Side-chain recognition between an antibody Fv and a Colwellia STAS domain

The site on this STAS domain protein from Colwellia posed a problem of mixed chemistry. Its helices presented small aliphatic groups among leucines and aromatic rings, while adjoining loops carried arginine, histidine and lysine. A binder had to cover nonpolar surface while compensating any polar groups that it deprived of water.

Target sequence: MSKANIVLNHGTLTVSGQLSRHSVAHIKNSEYVNWFAHGAINVDLSDVSKVDTAGLAWLFYLLEQAAHHSCQLSFSNIPEKLTKLITLSGVDGLLPITCD

Starting Fv: VH: QITLKESGPTLVKPTQTLTLTCTFSGFSLSQYETGVSWIRQPPGKALEWLALIVIGNIRFNNPSLKSRLTVTKDTSKNQVVLTMTNMDPVDTATYYCARNDFRNYFDYWGQGTLVTVSS VL: DIQMTQSPSSLSTSVGDRVTITCRASQGIEEYLAWYQQKPGKAPKLLIYEASTLQSGVASRFSGSGSGTDFTFTISSLQPEDVATYFCQQTEYLPLTFGQGTKLEIK

The two are predicted to dock like this:
């Protein structure tokens, strides 16, 4: 039941389901390389149903890895639960957020 | 080899600010899989989780302690610092730092440091 | 906050006996529970995580089971070196919370 689906389509990385300790541990290094080859990626979080501390840490890991691969990363559609976690964790404004 | 060690004062007066340093080795806070937590244990009582710091300066404080806690890191020194304001005798406890696995259990612990709060 | 209630609060038994300690969460935490051993004057030591997975280097006489709200920790045959206090910890929700402990002694 605790599954995430992460799909890249046209420079948008769509994350759905649970962004959690169990979903992020299964992502292979080859997938990161393939994603960042696009040079610019927007991470769409609109369908995230659950988030925990590991999920938030993974978003920052993505940001660091994208920068290392010269890939511009942005985040959109931050769910209320994740916004709350960001505020409680003291990292407000540190994720590059794109509004549409 | 993974180690953690707490350092700081062992006696603090009421209302003063406690500053504790955790010096660790054998792992990094540049990955999402690990963090450092602070946990305390009053004599003869249960453990209480205080705070967690992970990658990107992401930090979580126990809400029961409100804004009394600040946790920061110095990655060049492999150190995490806990600051706790307005100390009171009820804060007398052994303070631990521990490696926080991303699944939120503590697989490696420092030896702990007893902090006594009294006049 | 998730309250963790351990039972019994203390236990005195003989070497070779089977020891059972229970832990109840105030709401569902699936299998996200850890068990720790703490000897006097020492830091806790992780024994079991995710309710039933034995930490590397931990003796096989220790085991755990359960899910949801009810969890059990077992020592199949008590050894003298197992005299300690045992704690459960829920790992699912912040703040992370611990049981009050079960003090285990030998008669």
């Amino acid at each position: 039941m605790s599954k995430a689906n992460i799909v890249l389509n046209h420079g948008t990385l769509t994350v759905s389901g649970q962004l959690s300790r169990h979903s992020v541990a299964h992502i292979k290094n080859s997938e990161y390389v393939n994603w960042f080859a696009h040079g610019a990626i927007n991470v769409d979080l609109s369908d995230v149903s659950k988030v925990d501390t590991a999920g938030l840490a993974w978003l920052f890991y993505l940001l660091e890895q994208a920068a290392h691969h010269s890939c511009q990363l942005s985040f959109s559609n931050i769910p209320e639960k994740l916004t709350k976690l960001i505020t409680l964790s003291g990292v407000d404004g540190l994720l590059p957020i794109t509004c549409d | 080899q993974i180690t953690l060690k707490e350092s700081g004062p062992t006696l603090v007066k009421p209302t003063q600010t406690l500053t504790l340093t955790c010096t660790f080795s054998g792992f990094s806070l540049s990955q999402y899989e690990t963090g450092v937590s602070w946990i305390r244990q009053p004599p003869g009582k249960a453990l209480e989780w205080l705070a967690l710091i992970v990658i990107g300066n992401i930090r979580f404080n126990n809400p029961s302690l409100k804004s009394r806690l600040t946790v920061t890191k110095d990655t060049s020194k492999n150190q995490v610092v806990l600051t706790m304001t307005n100390m009171d005798p009820v804060d007398t406890a052994t303070y631990y730092c521990a490696r926080n696995d991303f699944r939120n259990y503590f697989d490696y612990w420092g030896q702990g440091t007893l902090v006594t709060v009294s006049s | 906050d998730i309250q963790m209630t351990q039972s019994p609060s203390s236990l005195s038994t003989s070497v070779g006996d089977r020891v059972t300690i229970t832990c109840r969460a105030s709401q569902g935490i699936e299998e996200y529970l850890a068990w720790y051993q703490q000897k006097p004057g020492k830091a806790p030591k992780l024994l079991i995580y995710e309710a039933s997975t034995l930490q590397s280097g931990v003796a096989s006489r220790f085991s755990g089971s359960g899910s949801g709200t009810d969890f059990t920790f077992t020592i199949s045959s008590l050894q003298p070196e197992d005299v300690a206090t045992y704690f459960c910890q829920q790992t699912e929700y912040l703040p992370l919370t611990f049981g009050q402990g079960t003090k285990l002694e030998i008669k």

All structures and binding changes described here were computed predictions, not experimental observations. HC and LC mark the antibody's heavy and light chains, each numbered sequentially. The starting Fv served as the first running best.

1. LC Leu94Tyr, in CDR-L3, was predicted to be neutral, and leucine was kept. Both side chains lay against target Thr53, and tyrosine added a hydrogen bond to it. Among other shifts, however, HC Asn104 lost its own bond to that threonine, so gains and losses may have cancelled.

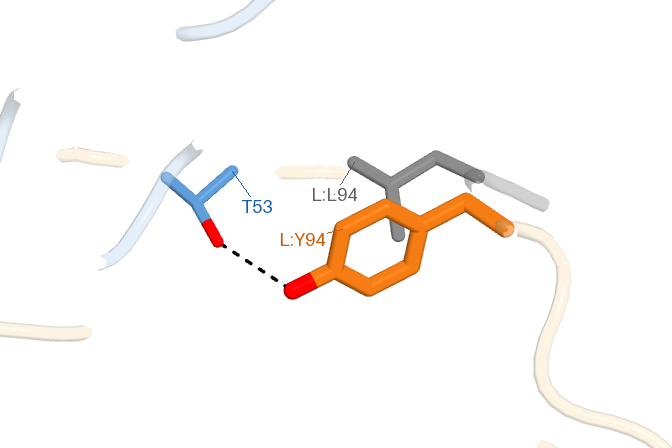
LC Leu94Tyr beside target Thr53, with the old side chain gray, the new one orange and the target blue. Throughout, dashed lines are the polar contacts of just the one model drawn; the text counts only contacts that most of the models share.

2. HC Asn104Lys, in CDR-H3, was strongly disfavored by the calculation. Asparagine had formed a hydrogen bond with target Thr53, whereas the mutant could not be placed reliably on the target. A long cationic side chain plausibly suited neither the space nor the nearby target Arg21.

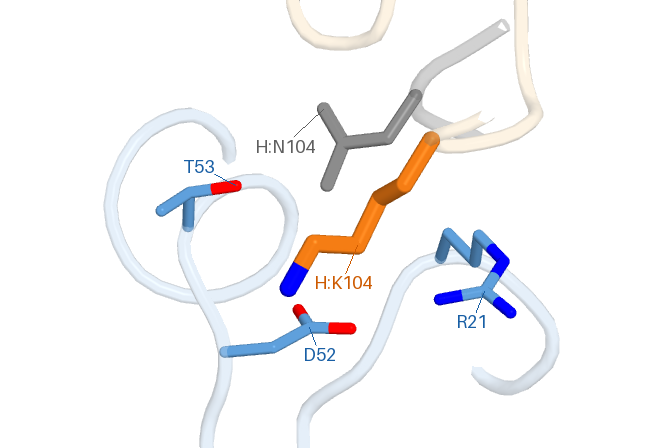
HC Asn104Lys with target Arg21, Asp52 and Thr53.

3. HC Arg103Asp, also in CDR-H3, was predicted to be highly deleterious. Arginine had rested against target Arg21, and the mutant gave no dependable binding geometry. Although an acid might seem the natural partner there, arginines can stack despite their like charges, and aspartate may have lacked the necessary reach and surface.

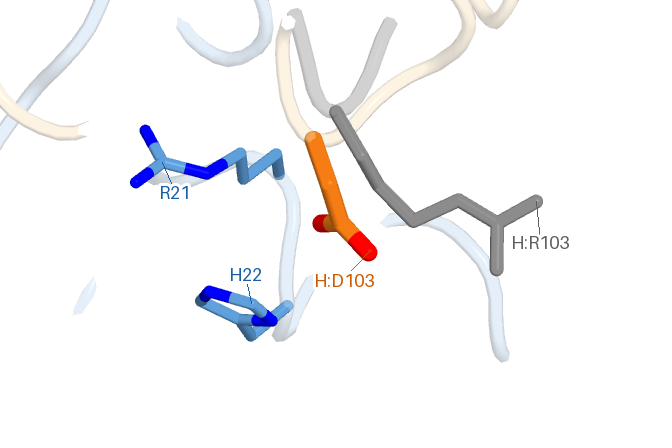
HC Arg103Asp with target Arg21 and His22.

4. The CDR-H2 swap HC Arg59Thr was predicted to be neutral and was not retained. The main-chain hydrogen bond between this position and target Ser89 persisted, and threonine added a bond to the serine's backbone. That addition perhaps only repaid the cost of desolvating the hydroxyl.

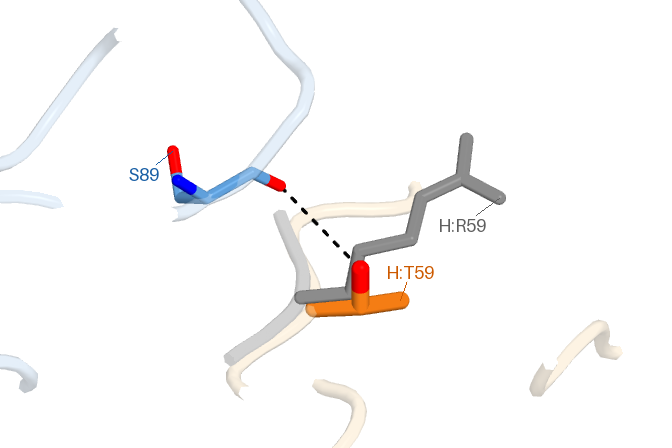
HC Arg59Thr beside target Ser89.

5. HC Asn104Ser was heavily disfavored by the calculation. No trustworthy complex emerged to show whether serine could inherit the hydrogen bond to target Thr53. Since both a longer and a shorter polar residue fared badly, the length and bonding geometry of the amide probably mattered.

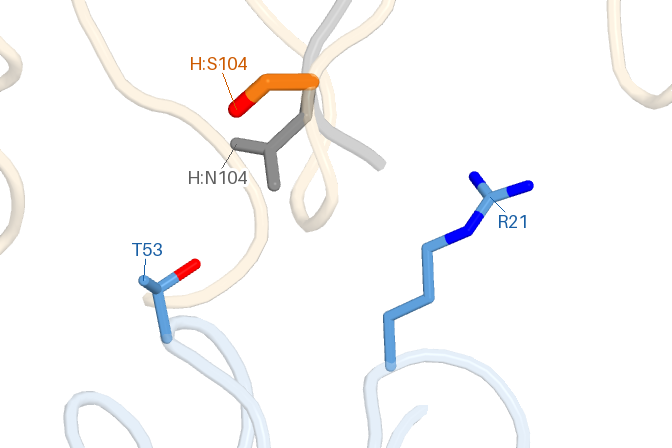
HC Asn104Ser with target Arg21 and Thr53.

6. HC Phe102Tyr, in CDR-H3, was predicted to be beneficial, and this mutant became the running best. Either ring packed against target Arg21, Ala25 and Ala54, so the contacts did not explain the gain. The hydroxyl may have suited the partly polar surroundings, although it formed no hydrogen bond with the target.

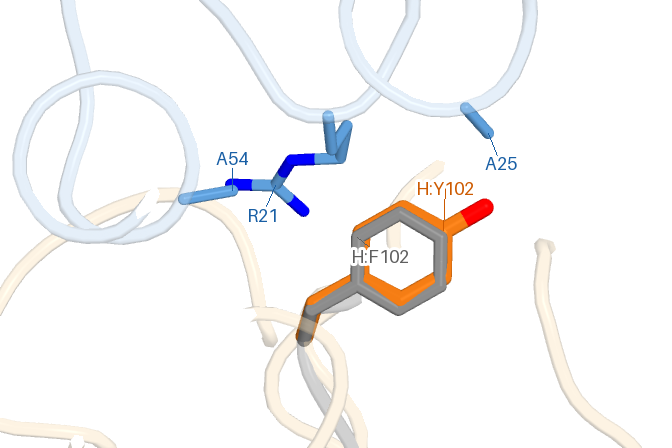
HC Phe102Tyr with target Arg21, Ala25 and Ala54.

7. HC Tyr32Phe, in CDR-H1, was favored by the calculation and was carried forward alongside HC Tyr102. Tyrosine had sat among target Val24, Ala57, Trp58 and Tyr61, hydrogen-bonded to the Val24 backbone. Phenylalanine gave up the bond, kept the packing and also engaged target Ala25. In so hydrophobic a pocket, burying the hydroxyl may have cost more than its bond returned.

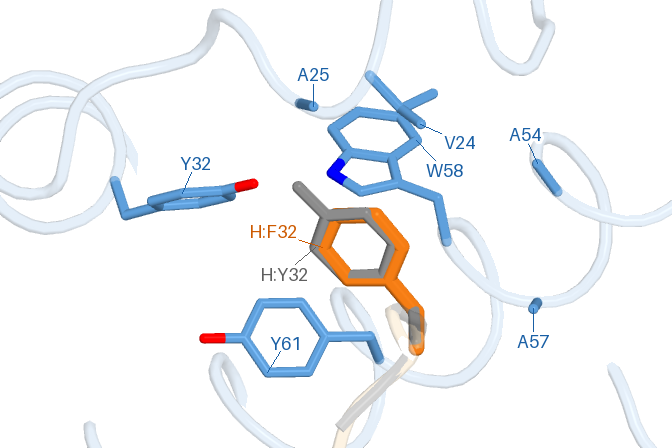
HC Tyr32Phe among target Val24, Ala25, Ala57, Trp58 and Tyr61.

8. HC Arg103Trp was predicted to be severely deleterious. In the running best, arginine both lay against target Arg21 and bonded to it through the main chain. With tryptophan, the antibody's placement was uncertain. A large flat surface was apparently no substitute for a flexible chain ending in guanidinium.

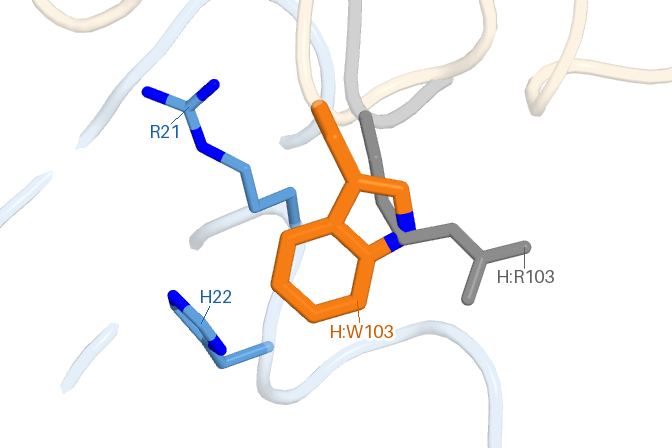
HC Arg103Trp with target Arg21 and His22.

9. The HC Phe32Met mutant was strongly disfavored by the calculation. Methionine still reached target Val24, Ala57, Trp58 and Tyr61, losing only Ala25. That loss alone hardly accounted for so large a penalty, which suggested that a rigid aromatic ring filled the pocket better than a flexible thioether.

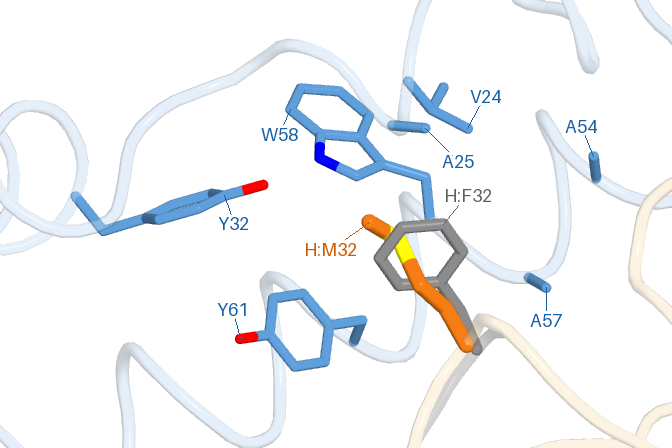
HC Phe32Met among target Val24, Ala25, Ala57, Trp58 and Tyr61.

10. HC Tyr102Val was predicted to be deleterious. Valine retained contact with target Ala54 but not with Arg21 or Ala25, and neighboring HC Arg103 lost its main-chain bond to target Arg21. The small side chain seemed unable to span the surface that the ring had covered.

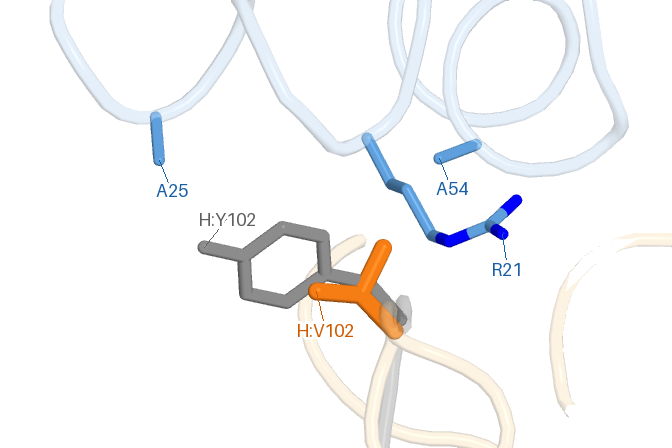
HC Tyr102Val with target Arg21, Ala25 and Ala54.

11. HC Tyr102Ile was likewise disfavored by the calculation, so tyrosine stayed. Isoleucine packed only against target Ala54, and hydrogen bonds disappeared between HC Arg103 and target Arg21 and between HC Asn104 and target Thr53. Both β-branched swaps thus hinted that an aromatic residue here helped to position the rest of CDR-H3.

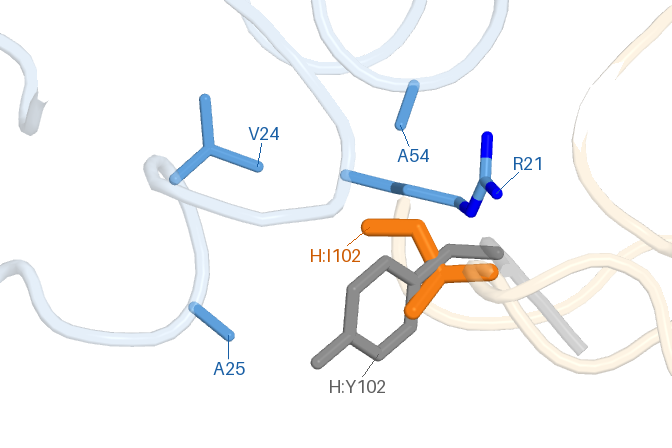
HC Tyr102Ile with target Arg21, Val24, Ala25 and Ala54.

12. HC Arg59Val was predicted to be beneficial and entered the running best. The main-chain bond to target Ser89 remained, while HC Phe60 gained contact with target Leu56 and HC Ile58 lost contact with target Ala57. Valine may have steadied an extended backbone, but β-branching could not be the whole explanation, because threonine had made no clear difference. Its nonpolar character perhaps counted too.

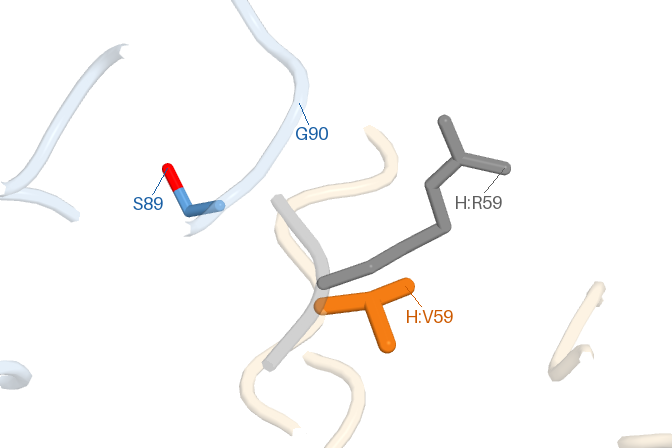
HC Arg59Val beside target Ser89 and Gly90.

13. HC Phe60Ser, in CDR-H2, was disfavored by the calculation. The ring had covered target Thr53, Leu56, Leu85 and Ser89, whereas serine offered only a hydrogen bond to Thr53. HC Tyr102 and HC Arg103 also lost contacts, although LC Glu92 gained bonds to target Arg21 and His22. The new polar interactions apparently did not replace the burial of leucine surface.

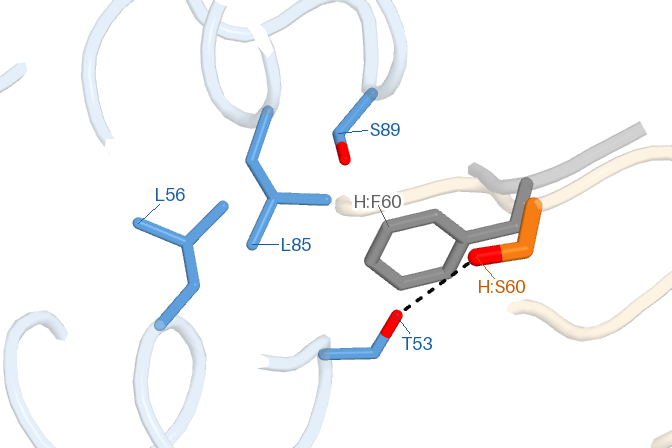
HC Phe60Ser with target Thr53, Leu56, Leu85 and Ser89.

14. For HC Ile55His, in the same loop, the predicted effect was strongly deleterious. Isoleucine had packed against target Ala57, Tyr61 and Glu64. Histidine touched target Ala57, Phe60 and Tyr61 and formed hydrogen bonds to Glu64 and the Ala57 backbone. Elsewhere HC Lys66 gained a bond to the backbone of target Thr87, but HC Ile58 left target Leu56 and HC Val59 lost its pairing with target Ser89. Accommodating the imidazole may have pulled CDR-H2 out of register.

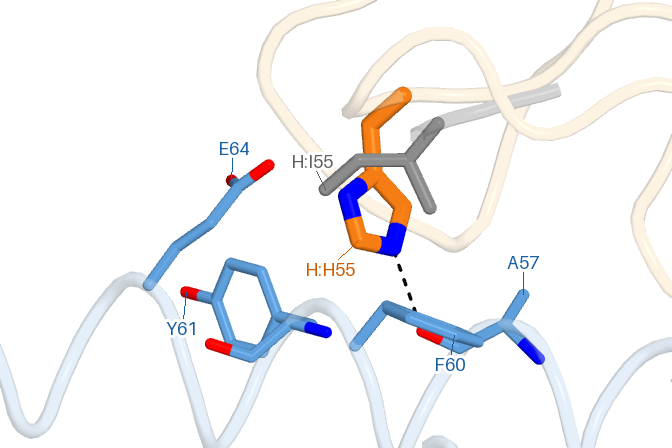
HC Ile55His with target Ala57, Phe60, Tyr61 and Glu64.

15. HC Val54Leu, in CDR-H2, was favored by the calculation and joined the running best. Valine had only grazed target Ala57, and leucine made similarly faint contact with Thr53 and Ala57. The benefit was probably indirect, since HC Ile58 regained target Ala57 and HC Phe60 now reached target Leu88.

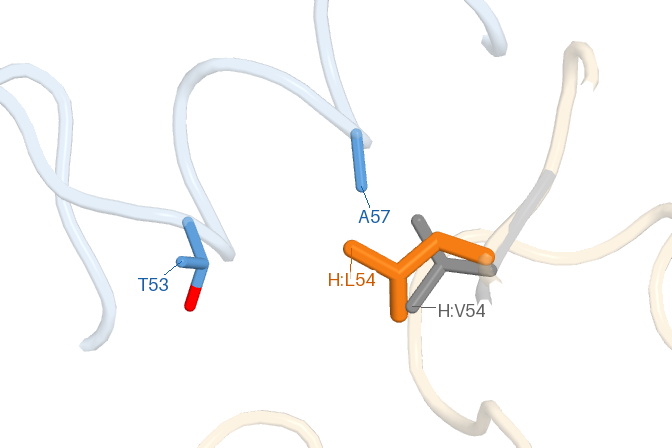
HC Val54Leu near target Thr53 and Ala57.

16. HC Ile58Thr, in CDR-H2, was predicted to be highly deleterious. Isoleucine had spanned target Leu56, Ala57 and Phe60, of which threonine kept only Leu56, and HC Phe60 lost touch with target Leu88. A smaller, hydroxyl-bearing side chain presumably made a poor cover for this nonpolar helical face.

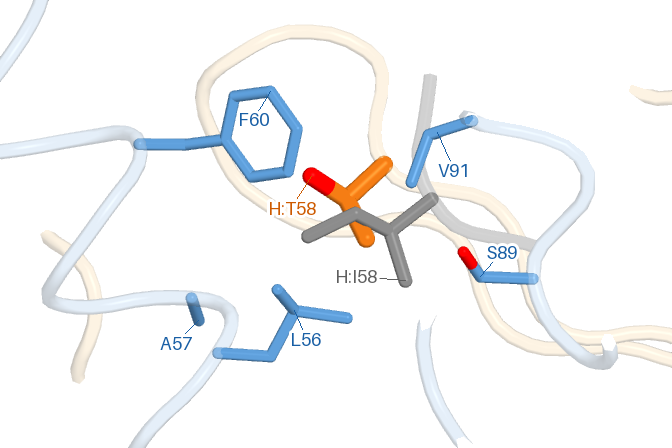
HC Ile58Thr with target Leu56, Ala57, Phe60, Ser89 and Val91.

17. HC Arg103Glu was strongly disfavored by the calculation. Glutamate preserved the packing and main-chain bond with target Arg21, and added packing and a hydrogen bond with target His22. The only loss was between HC Phe60 and target Leu56, so the contacts explained little of the penalty. Taken with aspartate and tryptophan, the result suggested a preference for arginine's combination of shape and charge.

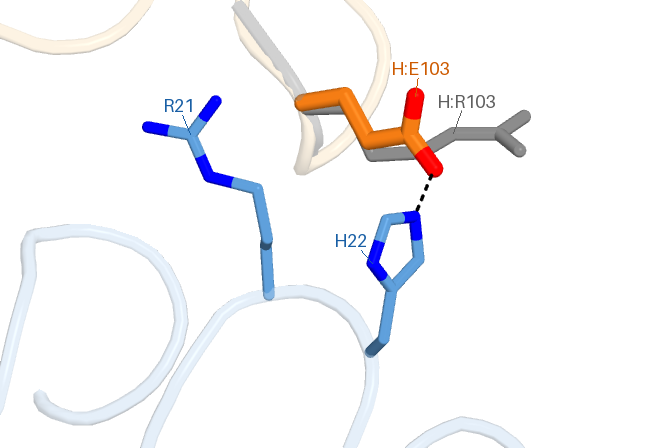
HC Arg103Glu with target Arg21 and His22.

The best design overall combined HC Tyr32Phe, Val54Leu, Arg59Val and Phe102Tyr with an unchanged LC, and it was strongly favored by the calculation over the starting Fv.

Final Fv: VH: QITLKESGPTLVKPTQTLTLTCTFSGFSLSQFETGVSWIRQPPGKALEWLALILIGNIVFNNPSLKSRLTVTKDTSKNQVVLTMTNMDPVDTATYYCARNDYRNYFDYWGQGTLVTVSS VL: DIQMTQSPSSLSTSVGDRVTITCRASQGIEEYLAWYQQKPGKAPKLLIYEASTLQSGVASRFSGSGSGTDFTFTISSLQPEDVATYFCQQTEYLPLTFGQGTKLEIK

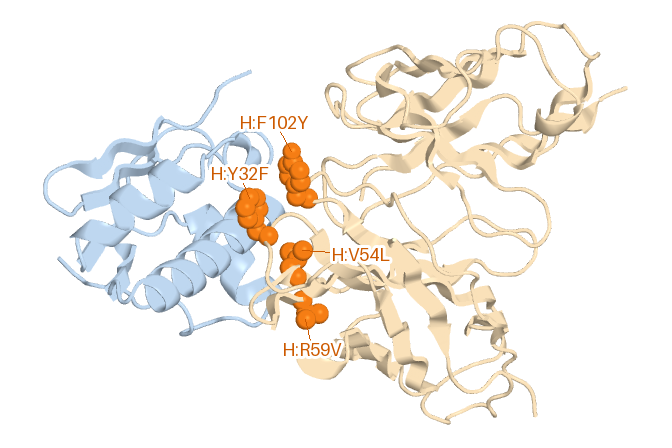
The final complex, with the target pale blue, the binder pale orange and the side chains that differ from the start as orange spheres.

Against this target's helices, the predictions favored a well-fitted nonpolar surface: phenylalanine at HC 32 beside target Trp58 and Tyr61, isoleucines at HC 55 and 58 around target Ala57, and phenylalanine at HC 60 over the target's leucines. Leucine at HC 54 and valine at HC 59 appeared to support that surface, the latter pairing with the backbone of target Ser89.

On the polar side, they favored an aromatic residue at HC 102, preferably tyrosine, with arginine at HC 103 against target Arg21 and asparagine at HC 104 bonded to target Thr53. LC Tyr32, Thr91 and Glu92 supplied modelled polar contacts to the target's Arg21, His22 and Lys50 patch, but were never varied. The changes to avoid, by these predictions, were removing the HC aromatic rings, putting polar groups into the hydrophobic contacts even when they gained hydrogen bonds, and placing an acid at HC 103 merely because a target arginine lay opposite.